# Reviewing a minibinder against Rhizobium etli RHE_CH01859

A tryptophan in a loop was the most distinctive residue of the site on the target, the UPF0386 protein RHE_CH01859 from Rhizobium etli. A tyrosine and a proline lay in the same loop, beside a helix carrying arginines.

Target sequence: MDISRTEQRILHLMAQGGRIEIIRDDNRKIENVSCFTRDGWLYPGVDLDLFRRLKRLKAIKSSGGQPYRITERGLRLVRSQLDNR

Starting minibinder, 71 residues: QSIEELLKELVKFEDAGFAFVLALQRDRKKDFGKLEASLERIIASAGLSPEQSEEFRSLGKKIIEFVRARQ

At the start, the binder's Ile3, Leu7, Leu24 and Val67 gathered around that tryptophan, Trp41, while its second helix met the target helix at Arg5, Arg9, His12, Leu13 and Gln16. All structures and outcomes here were computed from predicted interfaces, not measured.

## Leu7Ile/Phe66Ala

The Leu7Ile/Phe66Ala mutant was predicted to bind better than the start, and both edits were carried forward. In binder helix 1, Ile7 rested against target Trp41 as leucine had; in helix 4, Ala66 gave up a marginal contact with that ring. Binder Glu4 also reached Trp41, and binder Gln25 gained contacts with target Leu13 and Gln16. The binder may have settled differently, but neither edit could be credited alone.

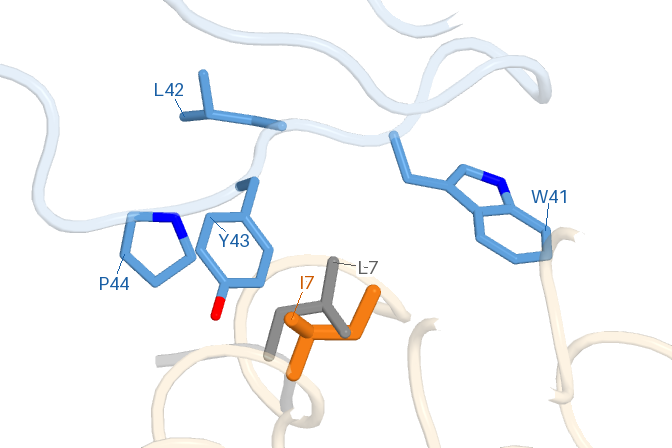
Leu7Ile, with the old side chain in gray, the new one in orange, and target Trp41, Leu42, Tyr43 and Pro44 in blue. Dashes in these pictures mark polar contacts in a single prediction; some don't hold up in repeat predictions, and the text doesn't count them.

## Ile7Leu/Gln25Glu/Gly47Asn

Predicted binding was far worse for Ile7Leu/Gln25Glu/Gly47Asn than for the best design so far. No reliable complex emerged. Gln25, in binder helix 2, had hydrogen-bonded to target Gln16 and the backbone of Leu13 and Arg38, and a charged glutamate cannot donate such bonds. That was one possible cause, inseparable from the reversion at position 7 and the loop edit at 47, which had lacked steady target contact.

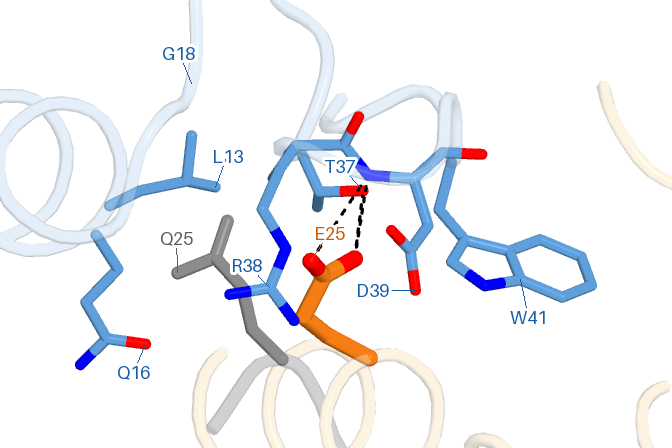
Gln25Glu beside target Leu13, Gln16, Thr37 and Arg38.

## Ile7Tyr/Phe18Leu/Arg28Pro

Ile7Tyr/Phe18Leu/Arg28Pro was also predicted to bind far worse, and its placement was uncertain. The edits put a polar ring next to target Trp41, removed the helix 2 phenyl ring that had lain against target Arg9, His12 and Tyr43, and introduced proline into the binder loop beside target Arg38. Any of these could have contributed.

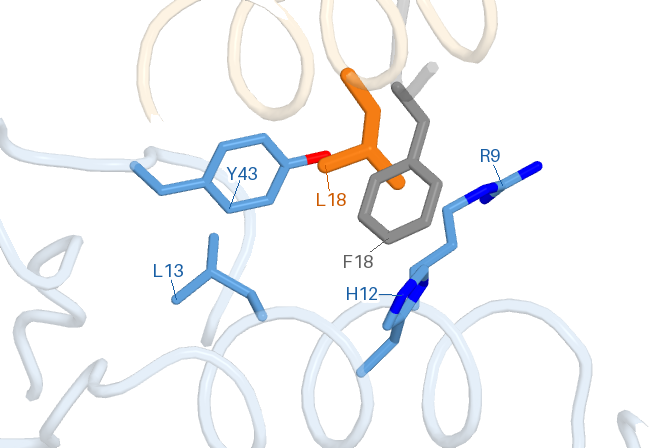
Phe18Leu among target Arg9, His12, Leu13 and Tyr43.

## Ile7Phe/Gln25Leu/Arg26Gln

With Ile7Phe/Gln25Leu/Arg26Gln, the binder was predicted to bind better, and this became the best design so far. Its Phe7 spanned target Trp41 and Pro44, rings that generally suit an aromatic partner. Leu25 lost glutamine's side-chain hydrogen bonds but kept a backbone bond to target Arg38 and leaned on Asp39. Next along helix 2, Gln26 removed a positive charge that had grazed target His12, Gln16 and Arg38. Some packing was lost at binder Glu4, Phe18 and Arg28, and no single edit could claim the net gain.

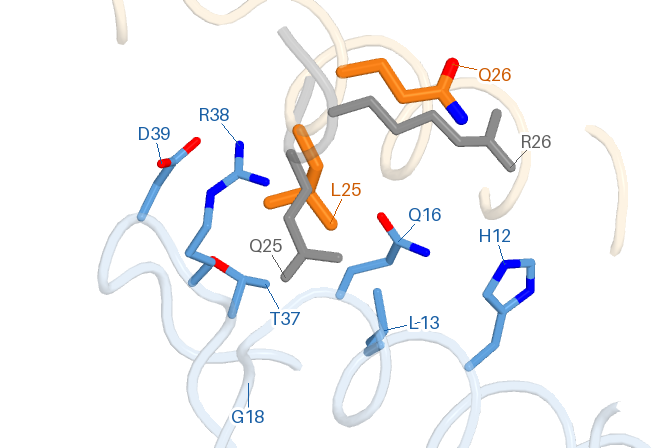
Gln25Leu/Arg26Gln near target His12, Gln16, Arg38 and Asp39.

## Glu4Arg/Leu22Asp

The pair Glu4Arg/Leu22Asp made predicted binding far worse and left no dependable pose. Glu4, in binder helix 1, had touched target Leu42, while Leu22, in helix 2, had covered target His12. Reversing one charge or placing another at a nonpolar contact might each have been costly.

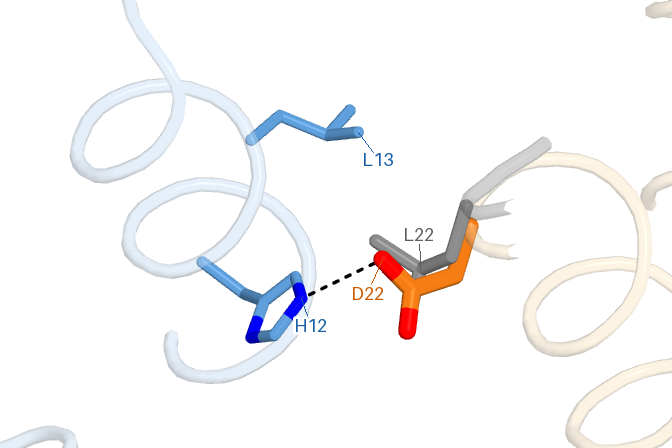
Leu22Asp opposite target His12 and Leu13.

## Asp15Arg/Lys30Gln/Val67Ile

Asp15Arg/Lys30Gln/Val67Ile was predicted to bind far worse and could not be placed with confidence. Asp15, in binder helix 2, had formed salt bridges with target Arg5 and Arg9, so arginine there probably met repulsion. However, the mutant also removed the charge pairing binder loop residue Lys30 with target Asp39, and enlarged a helix 4 side chain against target Trp41.

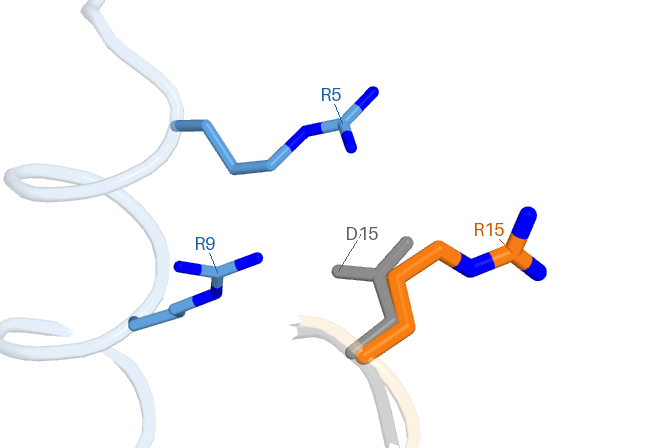
Asp15Arg, laid onto the earlier design's pose, with target Arg5 and Arg9.

## Leu25Ala

The single edit Leu25Ala gave a mutant predicted to bind far better, and it was carried forward. Alanine only brushed the target, losing leucine's packing against Asp39 and the backbone bond to Arg38. Elsewhere, binder Phe7 gained contact with target Tyr43, binder Val21 with Leu13, and binder Gln26 with Gln16. A small side chain here apparently let the surrounding surfaces fit more closely.

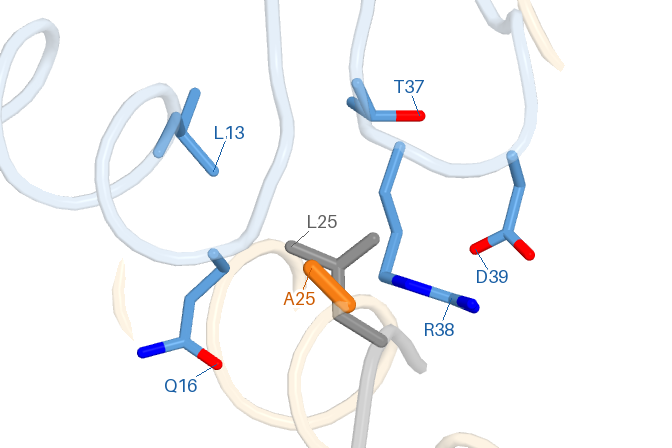
Leu25Ala facing target Leu13, Gln16, Thr37, Arg38 and Asp39.

## Ile3Val/Phe7Trp/Val21Ser

For Ile3Val/Phe7Trp/Val21Ser, the prediction was far worse binding, with no trustworthy arrangement. In binder helix 1, the edits shortened one neighbour of target Trp41 and enlarged another. In helix 2, serine replaced the valine that had nestled against target Leu13 and Tyr43. Disrupted hydrophobic packing was plausible, though its source was unresolved.

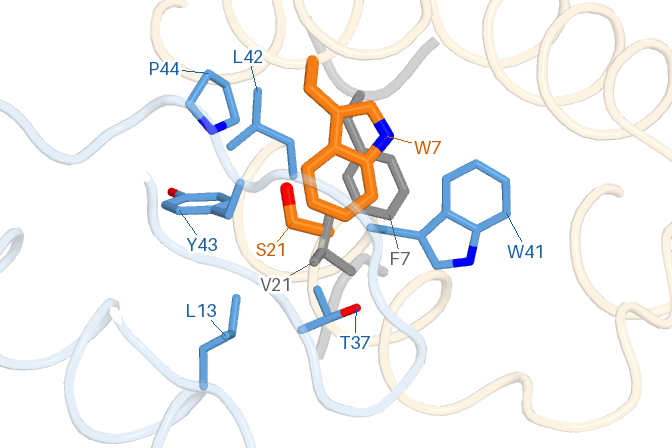
Phe7Trp/Val21Ser with target Leu13, Trp41, Tyr43 and Pro44.

## Val11Leu/Leu24Tyr

Val11Leu/Leu24Tyr was predicted to bind far worse than the best design so far. Leu11, in binder helix 1, kept valine's contacts with target Tyr43 and Pro44, but position 24, in helix 2, switched from target Trp41 to Asp39. Binder Ile3 also lost Trp41, and binder Phe7 and Val21 lost Tyr43. Despite new contacts at binder Val21 and Ala25, the added bulk seemed to have disturbed the fit around the target loop.

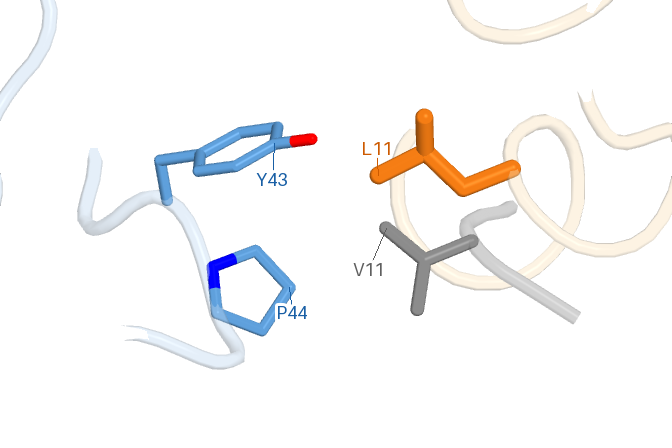
Val11Leu against target Tyr43 and Pro44.

## Val21Met/Leu24Ile/Arg28Asp

Combining Val21Met/Leu24Ile/Arg28Asp led to far worse predicted binding and an unresolved pose. Aspartate in the binder loop might have relieved the like-charge pairing with target Arg38. Any such benefit was hidden in a mutant that also lengthened the side chain facing target Leu13 and Tyr43 and changed the branching beside Trp41.

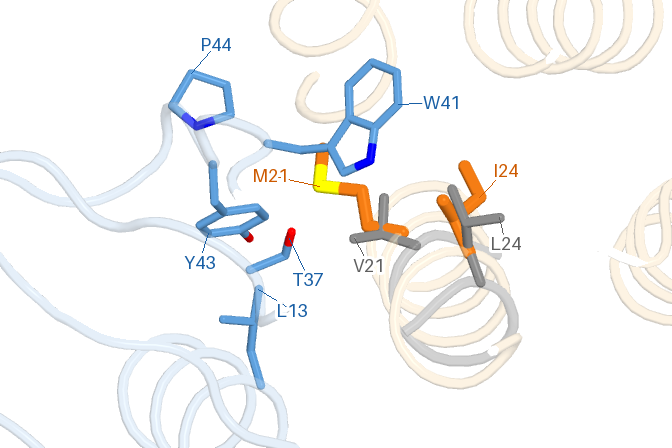
Val21Met/Leu24Ile near target Leu13, Trp41 and Tyr43.

## Glu4Val

On its own, Glu4Val was predicted to bind far worse. The helix 1 glutamate had lain along target Trp41 and Leu42, whereas valine touched only Leu42, and binder Leu24 lost Trp41 too. A short, branched side chain may have been a poor substitute for glutamate's reach and polar tip.

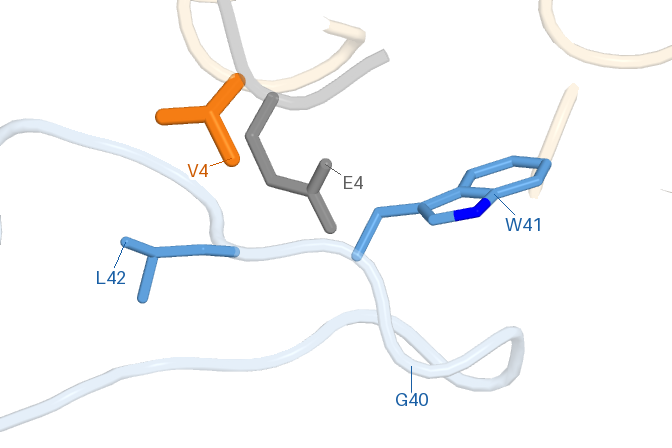
Glu4Val alongside target Gly40, Trp41 and Leu42.

## Lys8Leu/Glu14Asp

Lys8Leu/Glu14Asp was predicted to bind about as well as the best design so far and was not kept. Leu8, in binder helix 1, met target Pro44 as lysine had. Asp14, in a binder loop, turned a glancing contact with target Arg9 into a salt bridge. Binder Ala25 gained target Gln16 while binder Leu24 lost Trp41, so gains and losses may have cancelled.

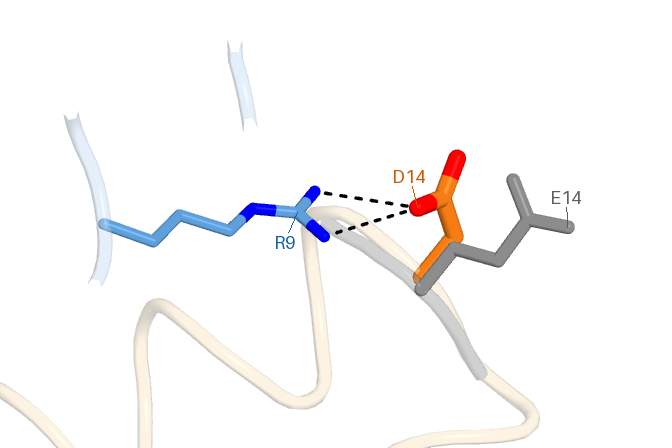
Glu14Asp next to target Arg9.

## Leu24Met

Predicted binding became far worse with Leu24Met. Leucine had pressed against target Trp41, but methionine merely skimmed Asp39, and binder Arg70 now contacted the tryptophan. The longer, more flexible side chain probably fitted this helix 2 position poorly. Losing the Trp41 contact was not a full explanation, since the previous mutant had tolerated that.

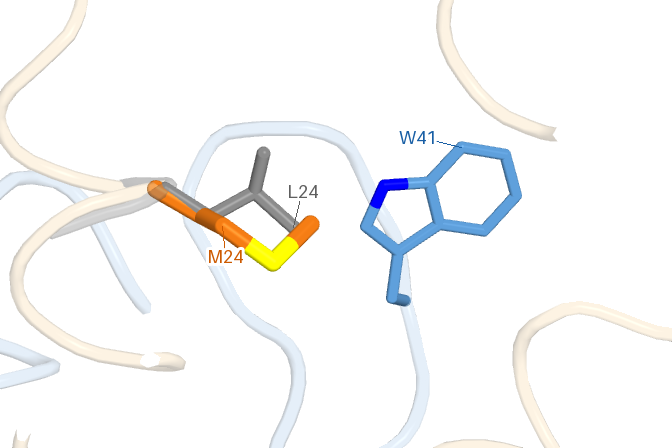
Leu24Met beside target Trp41.

## Phe18Leu

Tested alone, Phe18Leu was predicted to bind far worse, yielding no credible complex. The binder's helix 2 ring had joined target Arg9, His12 and Leu13 in the helix with Tyr43 in the loop. Leucine is hydrophobic but lacks a broad aromatic face, which appeared to matter here. This edit could have sufficed to explain the earlier triple mutant containing it.

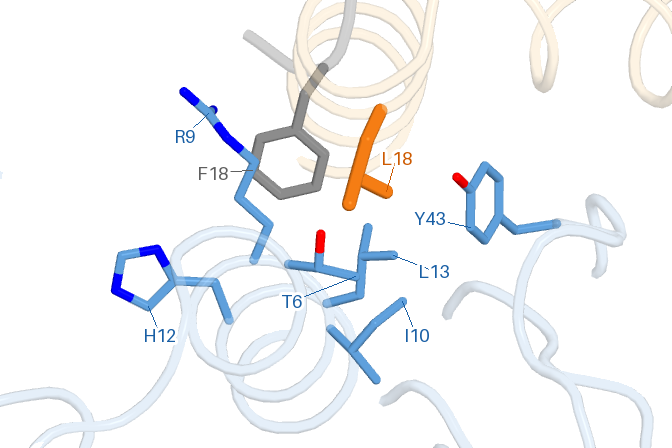
Phe18Leu surrounded by target Thr6, Arg9, Ile10, His12, Leu13 and Tyr43.

## Leu24Val

Leu24Val left predicted binding essentially unchanged and was not carried forward. Valine still touched target Trp41, while binder Leu22 gained target Leu13 and binder Asp27 made a backbone hydrogen bond to target Arg38. This position seemed to accept a shorter aliphatic side chain more readily than a longer one.

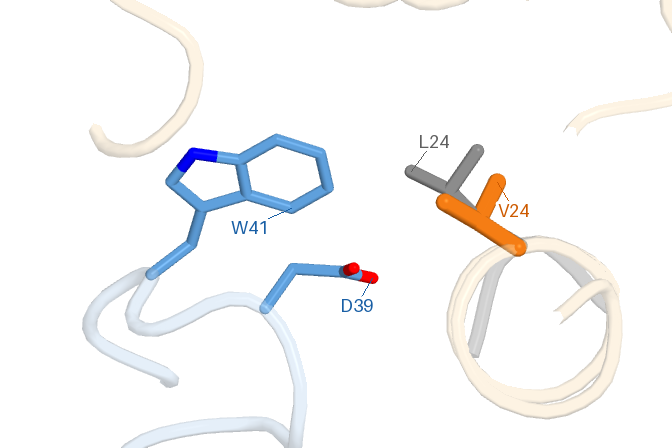
Leu24Val with target Asp39 and Trp41.

## Ala25Gln

Ala25Gln, which restored the starting residue, was predicted to bind far worse. Glutamine recovered hydrogen bonds to target Gln16 and Arg38 and contact with Thr37, but binder Val21 lost target Leu13 and binder Gln26 lost Gln16. Both lost contacts had appeared with alanine, supporting the inference that close fit here outweighed hydrogen bonding.

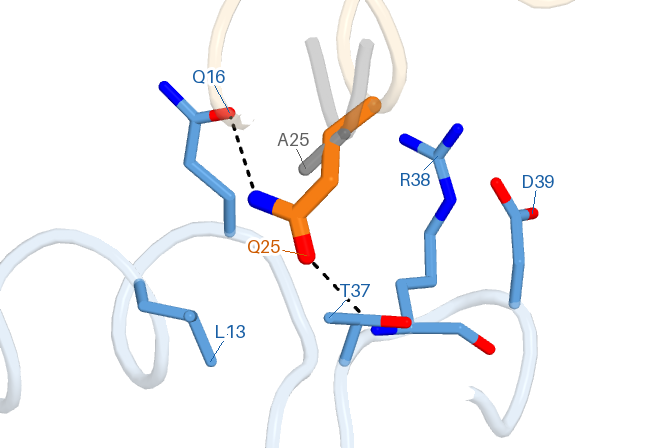
Ala25Gln among target Leu13, Gln16, Thr37 and Arg38.

## Glu4Leu

The Glu4Leu mutant was predicted to bind worse than the best design so far. Leucine kept target Leu42 and reached Pro44, but binder positions 4 and 24 both lost target Trp41, as with valine. Leucine's extra reach may have accounted for the smaller penalty.

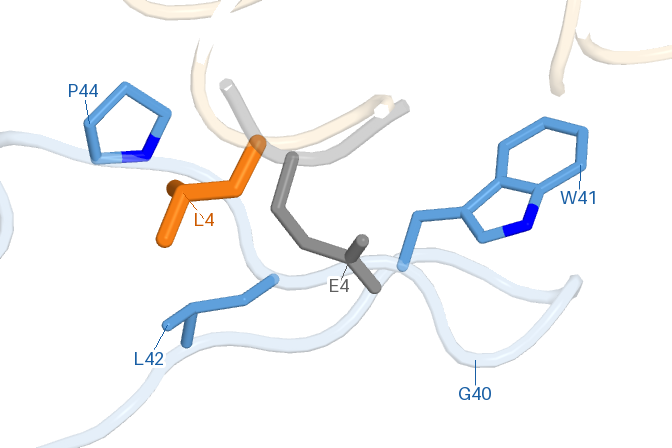
Glu4Leu near target Gly40, Trp41, Leu42 and Pro44.

## Leu7Phe/Gln25Ala/Arg26Gln/Phe66Ala in review

The best design overall came from the Leu25Ala step and differed from the start by Leu7Phe/Gln25Ala/Arg26Gln/Phe66Ala. It was predicted to bind far better than the start, with a confidently modelled interface.

Final sequence: QSIEELFKELVKFEDAGFAFVLALAQDRKKDFGKLEASLERIIASAGLSPEQSEEFRSLGKKIIEAVRARQ

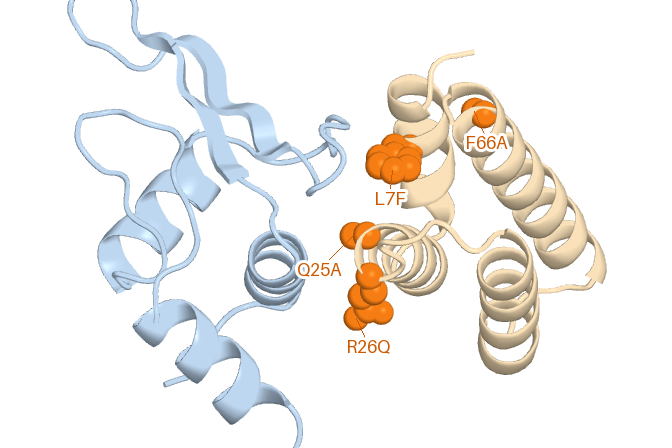
The whole final complex, with the target in pale blue, the binder in pale orange, and side chains that differ from the start as orange spheres.

The predictions favored a close, largely hydrophobic fit around target Trp41, Tyr43 and Pro44, supplied by binder Ile3, Phe7, Val11, Val21, Leu24 and Val67. Single edits gave the clearest preferences in the binder: phenylalanine over leucine at 18, alanine over leucine or glutamine at 25, leucine or valine over methionine at 24, and glutamate over valine or leucine at 4.

Evidence from combined edits was less specific. It was consistent with keeping binder Phe7, a nonpolar residue at 22 against target His12, an acid at 15 facing target Arg5 and Arg9, and a base at 30 facing target Asp39. Above all, the predictions favored retaining the ring at 18, avoiding extra length at 24 and bulk at 25, and not trading neighbouring packing for added hydrogen bonds.